Scientist: The target is a Burkholderia toxin: MPAKVRVVRLTPLAETDLEEIWLYTFETWSIEQAERYVGELTAAFERLARGEWVGRPSRARDGYLRCLVGSHVVFFRETAHTLDVIRVLHQRMDVDRYL

The starting nanobody, numbered sequentially along its chain, is: QVQLVESGGGLVQPGGSLRLSCAASGFDFSKYNMNWVRQPPGKGLEWVSGIMRIINYKTYADSVEGRFTIIRDNDKKMVYLQMTSLKTEDTAVYYCAKDNGGYFGSGYDVSGLDSEGQGTQVTVSS

Backbone model:
């Protein structure tokens, strides 16, 4: 069976991004939707860490990768042992301003 | 004053199970990510598992994925590590640790984790 390639890490800003997404979804729809949607985002982190999904190069900064998940883009980088989630931003946000 | 008190360690055969507990006090528990780290005999600390504050996201070192489960109970201010399918290489002193302001899931960098307790010894031996 394939071993997990990288361990997921989140920057403090990525943690805040997830909290804000959870809260927005909770206030807009329900706790069940917030758990489901945020679960889709964190599952994507794990798929990327295992190499099951591959991000595309981000034009916003050299060395960053991106992956669209639902309405958000996961911005991340890879080290030999970690997948570092830098930000999770809505797909319509100005990346240069928030990265 | 921050206090983290680990318990539940012991001697167990390979393939066995243990549940470690960590009782937290002296800080606002629900606002901190919590982690387990371990120190194998003659080696430095290594990160085992983390669980985020607020949302139910858990991460694990590759060596324990599928065998260990981290659990937090904010009401009781407890963190648990449910260990199954234990191997001799899991022998270590286990510590719980809080973090704030660093990366969540600090798999190879334990320097940002605050461990305060005495730890609990887990020995996996025939």

Colleague: All structures and changes in binding here are computed rather than measured.

Scientist: I only have budget for mutants that improve binding. Does N33Y+Y57R qualify?

Colleague: It doesn't; predicted binding falls sharply. In the parent sequence, binder Asn33 hydrogen-bonds to target Glu15, while binder Tyr57 lies against target Val8, Leu10, Thr42 and Phe45 and hydrogen-bonds to Glu46. Arginine may suit that largely nonpolar patch poorly, but the mutant cannot be placed reliably.

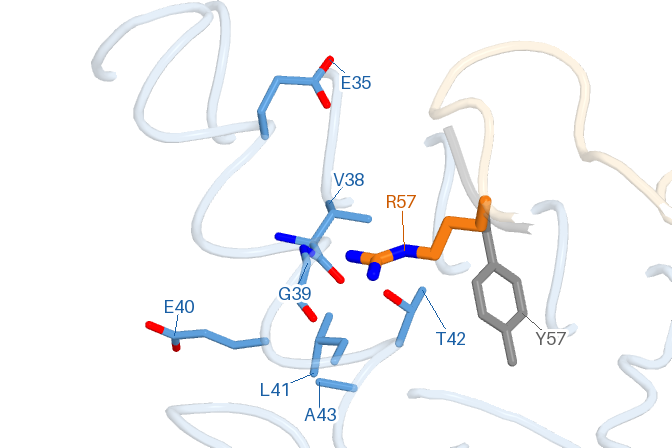
Y57R is overlaid on the earlier pose near target Val38 and Thr42, with the old side chain gray, the new orange and target residues blue. In every panel, a dashed line is a polar contact in that particular model; a bond that most other predictions lack is treated as absent in the text.

Scientist: Suppose I introduce N33Y+Y57M. What happens to binding?

Colleague: Predicted binding decreases greatly, with no dependable pose. Methionine is nonpolar but lacks tyrosine's ring and hydroxyl. Both mutants so far share N33Y, so I cannot blame position 57 alone.

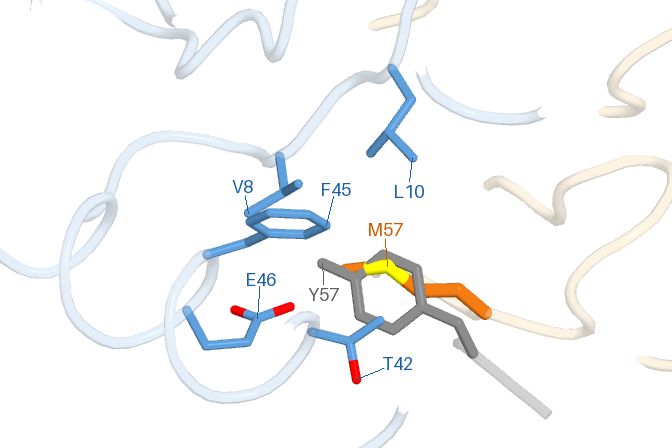
Y57M is shown with target Val8, Phe45 and Glu46.

Scientist: Could you tell me if R53Y+I54M+Y57N makes a weaker binder?

Colleague: Yes, far weaker in the prediction. It removes binder Arg53's charge, which pairs with target Glu15 and Glu19, along with the ring at binder position 57. The new arrangement is too uncertain to interpret.

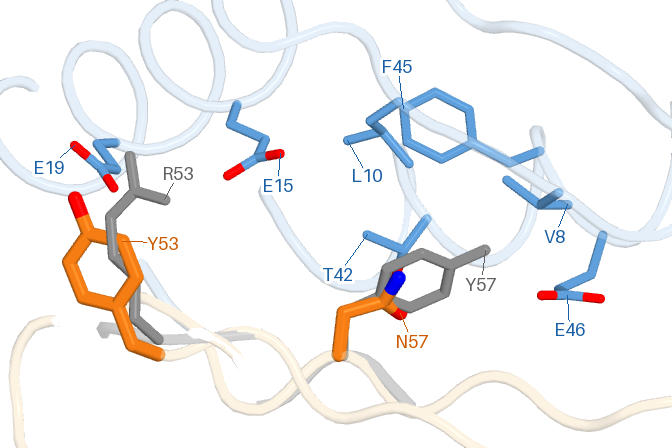
Y57N and R53Y are overlaid on the earlier pose near target Glu15, Glu19 and Phe45.

Scientist: Is I54M alone a gain-of-affinity mutation?

Colleague: Yes, predicted affinity improves. Binder Ile54 touches target Glu19; methionine also reaches Trp22, probably because its longer, flexible chain can settle against the ring. Binder Met52 and Ile55 gain contacts with target Leu18 and Glu19, respectively. This becomes the parent sequence.

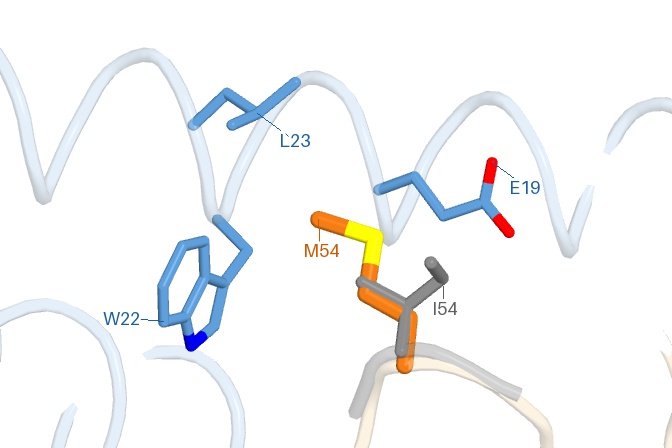
I54M is shown with target Glu19, Trp22 and Leu23.

Scientist: Is N33H+R53Y going to bind worse?

Colleague: Yes, it is predicted to. Binder His33 keeps the hydrogen bond to target Glu15, but binder Tyr53 replaces the salt bridges with a hydrogen bond to target Glu19. Losing positive charge beside this acidic helix plausibly hurts.

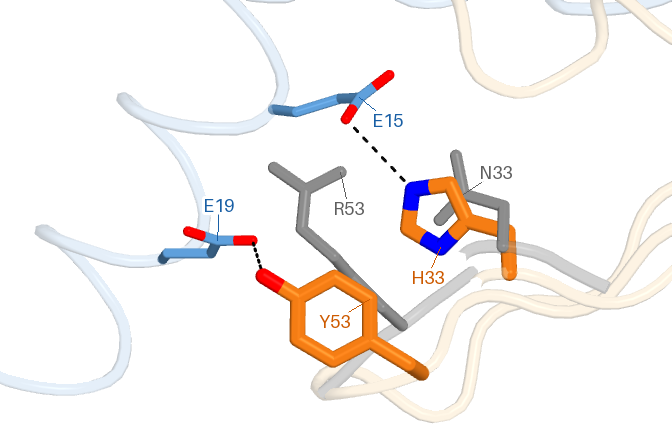
R53Y and N33H are shown with target Glu15 and Glu19.

Scientist: Does N33E+I55L+G101E qualify as an improvement?

Colleague: It doesn't; computed binding goes down. Binder Glu33 faces target Glu15 with a like charge instead of a hydrogen bond, suggesting repulsion, and binder Phe104 loses its hold on that glutamate. Binder Leu55 trades target Val38 for Trp22.

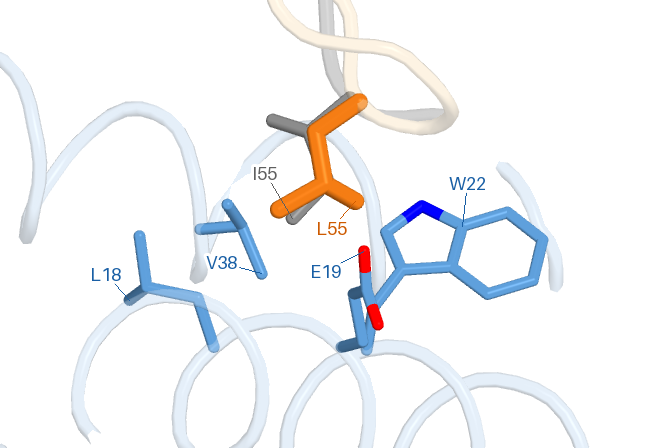
I55L is shown with target Leu18, Trp22 and Val38.

Scientist: What happens if I introduce M54F?

Colleague: Predicted binding stays about level. The ring keeps target Glu19 and Trp22 and adds Leu23, but binder Ile55 loses target Glu19, perhaps offsetting the gain. The parent sequence keeps methionine.

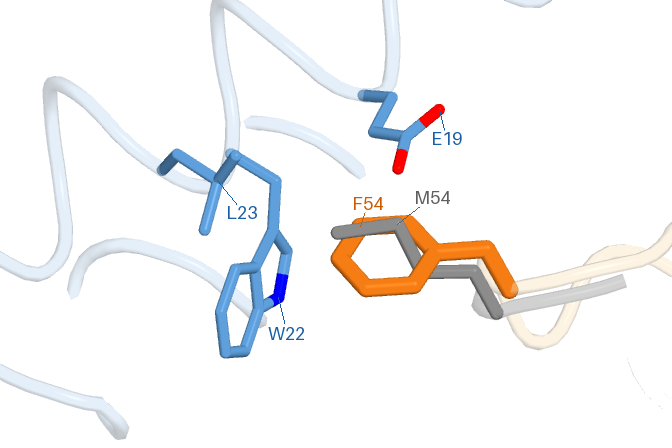
M54F is shown with target Glu19, Trp22 and Leu23.

Scientist: I wonder whether M54I+Y57F weakens the binder.

Colleague: Yes, greatly, as modelled. Binder Ile54 gives up target Trp22, and binder Phe57 retains the packing but cannot hydrogen-bond to target Glu46. The drop exceeds the earlier gain from I54M, suggesting that tyrosine's hydroxyl matters.

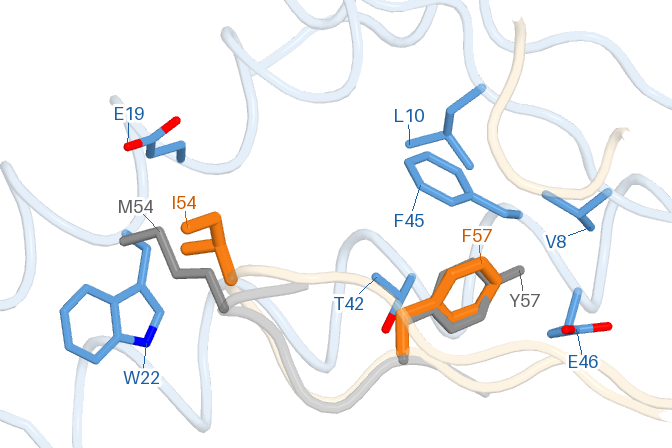
Y57F and M54I are shown with target Trp22, Phe45 and Glu46.

Scientist: Does G101L gain affinity?

Colleague: No, it reduces predicted affinity. Binder Gly101 grazes target Pro12, while leucine finds no lasting contact. That explains little; the loop may need glycine's backbone freedom.

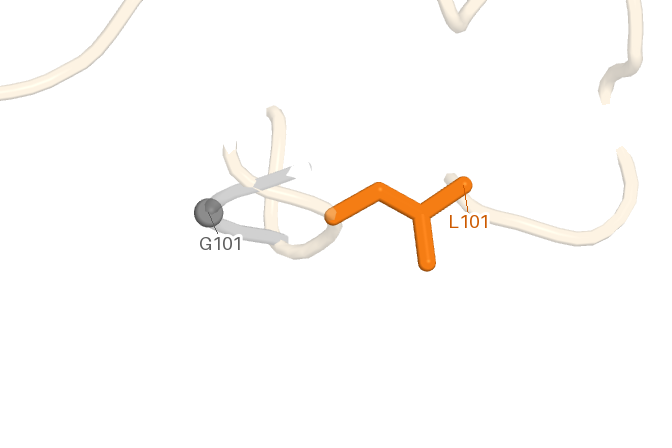
G101L is shown with the old binder overlaid on the new pose and no target residue close enough to draw.

Scientist: Will R53K+Y103G bind worse?

Colleague: No, better, by prediction. Binder Lys53 preserves the salt bridges to target Glu15 and Glu19. Binder Tyr103 rests against target Arg9, Leu10 and Thr11, whereas glycine only skims that region. The contacts don't explain the gain, and neither mutation is isolated. Both enter the parent sequence.

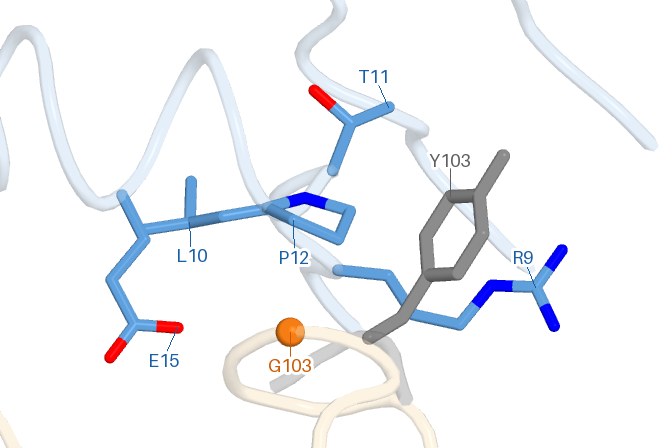
Y103G is shown with target Arg9, Leu10 and Thr11.

Scientist: Does D28T earn a place in my budget?

Colleague: It doesn't; predicted binding is essentially flat. Neither side chain steadily touches the target, and the binder keeps Asp28.

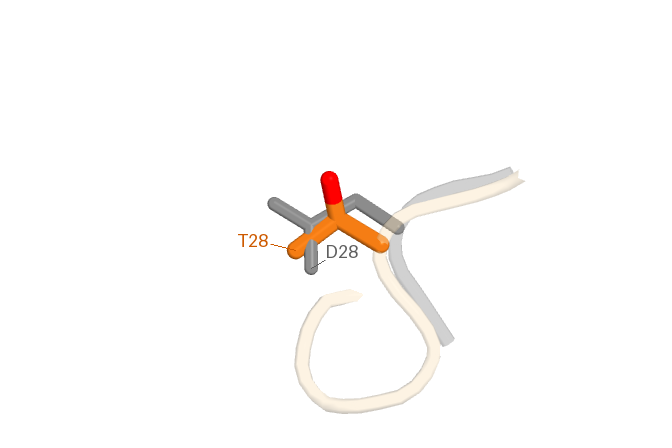
D28T is shown with no target residue close enough to draw.

Scientist: Suppose I introduce I55L+G102V. How does binding respond?

Colleague: Modelled binding decreases steeply. Binder Leu55 keeps target Leu18 and Trp22 but loses Glu19 and Val38. Binder Val102 finds no steady partner, and nearby Phe104 loses its backbone hydrogen bond with target Leu10. Branched valine may distort the loop, though either mutation could contribute.

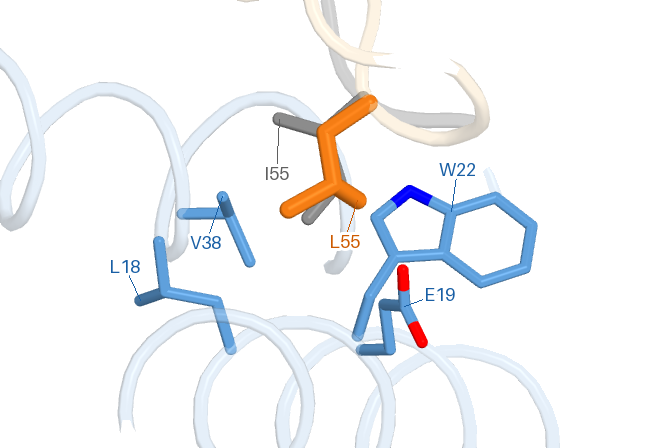
I55L is shown with target Leu18, Glu19, Trp22 and Val38.

Scientist: Might N33H+G112D make a weaker binder?

Colleague: Yes, it is expected to. Binder His33 still hydrogen-bonds to target Glu15 and now presses against it, while binder Lys53 loses its salt bridges, perhaps through crowding. Binder position 112 has no consistent contact before or after.

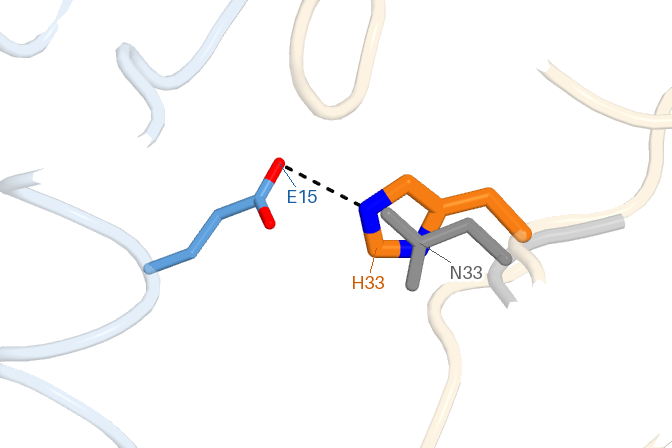
N33H is shown with target Glu15.

Scientist: Is N56R+K58A+S111G a gain-of-affinity combination?

Colleague: Yes, computed affinity improves. Binder Asn56 has no steady partner, but arginine reaches target Glu35, lying against it and forming a salt bridge. That is the likeliest cause, though untested alone: binder position 58 still only brushes target Glu46, and binder position 111 remains unengaged. All three join the parent sequence.

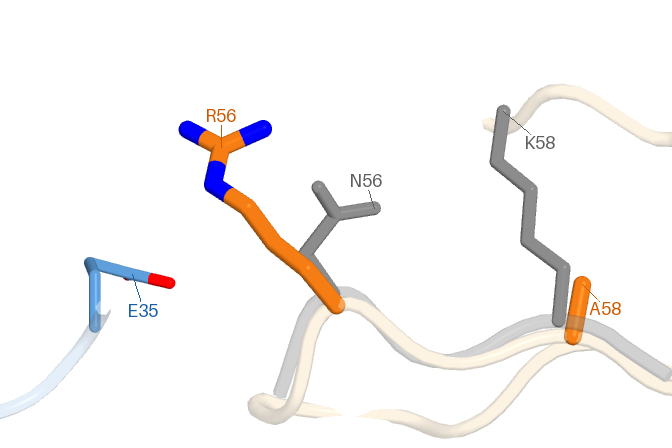
N56R and K58A are shown with target Glu35.

Scientist: Is N33H+M52S going to bind worse?

Colleague: Yes, much worse in the prediction. Binder Met52 nestles against target Leu10 and Glu15; short, polar serine loses both, probably leaving a gap. Binder His33 retains its hydrogen bond but may share the blame.

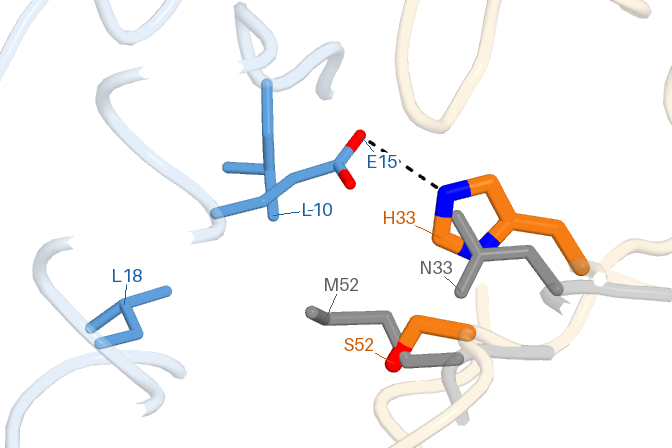
M52S and N33H are shown with target Leu10, Glu15 and Leu18.

Scientist: Does M52L+Y57W+G103L qualify for my budget?

Colleague: It doesn't; predicted binding plunges, and no trustworthy pose emerges. Tryptophan lacks the hydroxyl that bonds to target Glu46, while the leucines add branching or bulk near target Leu10 and Glu15. Any of these could spoil the fit.

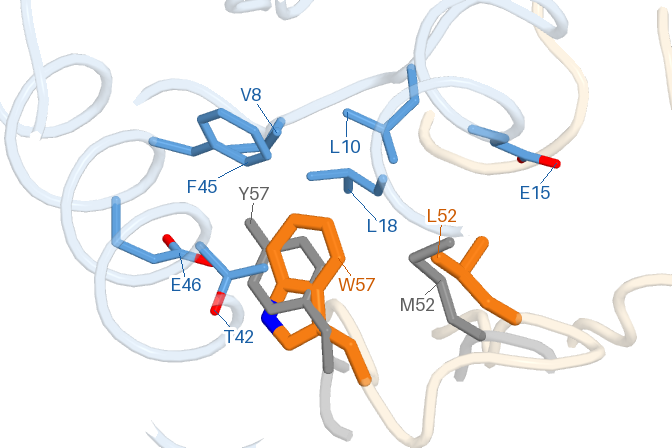
Y57W and M52L are shown with target Leu10, Glu15 and Glu46.

Scientist: What happens to binding with T59W?

Colleague: It is predicted to decrease greatly. Both threonine and tryptophan only graze target Val8 and Glu46. However, binder Arg56 loses its salt bridge to target Glu35, and binder Phe104 its backbone bond to target Leu10, suggesting that the bulky ring shifts the binder.

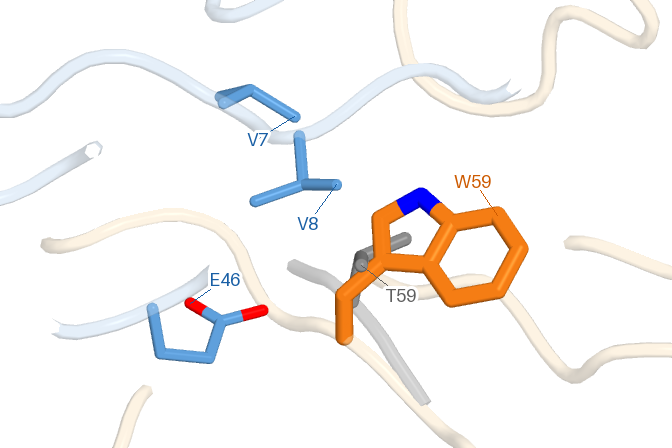
T59W is shown with target Val7, Val8 and Glu46.

Scientist: Could you tell me if N33R+R56I+Y57G weakens binding?

Colleague: Yes, severely, as computed. It replaces the binder's partners for target Glu15, Glu35 and Glu46 together, and glycine leaves no side chain to cover target Phe45. Those losses are plausible causes, but the mutant's placement is unresolved.

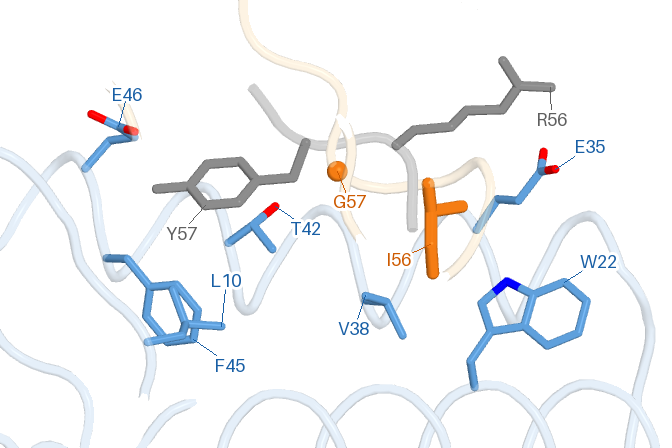
Y57G and R56I are shown with target Glu35, Phe45 and Glu46.

Scientist: Does K53D+R56E+G101I gain affinity?

Colleague: No, it sharply reduces predicted affinity. Acids replace the positive partners of target Glu15, Glu19 and Glu35, so repulsion is likely, and the binder also loses flexible Gly101. There is no reliable pose to confirm either explanation.

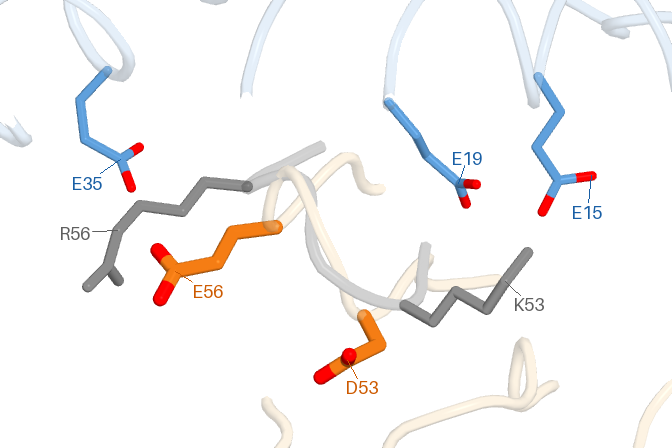
K53D and R56E are overlaid on the earlier pose near target Glu15, Glu19 and Glu35.

Scientist: Which design is best overall?

Colleague: The one carrying R53K+I54M+N56R+K58A+Y103G+S111G, which has a confidently modelled interface and is predicted to bind far better than the start: QVQLVESGGGLVQPGGSLRLSCAASGFDFSKYNMNWVRQPPGKGLEWVSGIMKMIRYATYADSVEGRFTIIRDNDKKMVYLQMTSLKTEDTAVYYCAKDNGGGFGSGYDVGGLDSEGQGTQVTVSS

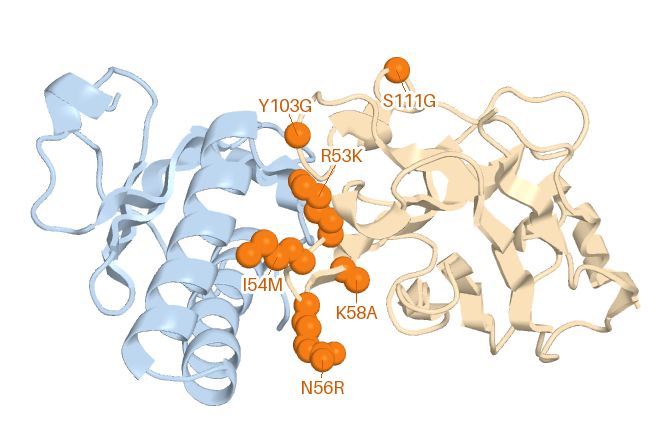
The final complex shows the target in pale blue, the binder in pale orange and the changed side chains as orange spheres.

Scientist: What does this target want from a binder?

Colleague: The predictions favor positive charge at binder positions 53 and 56, facing target Glu15, Glu19 and Glu35, with small, neutral binder Asn33 bonding to target Glu15. They favor nonpolar packing from binder Met52, methionine or phenylalanine at 54, and Ile55, across target Leu10, Leu18, Trp22 and Val38. Binder Tyr57 supplies a ring for the patch around target Phe45 and a hydroxyl for Glu46. Glycines at binder positions 101 to 103 may help Phe104 pair its backbone with target Leu10.

They disfavor acids facing the target's glutamates, larger residues at binder positions 33, 59, 101 and 102, and replacing binder Tyr57. Of those warnings, only the ones at 59 and 101 rest on single mutations; the others are inferred from combinations.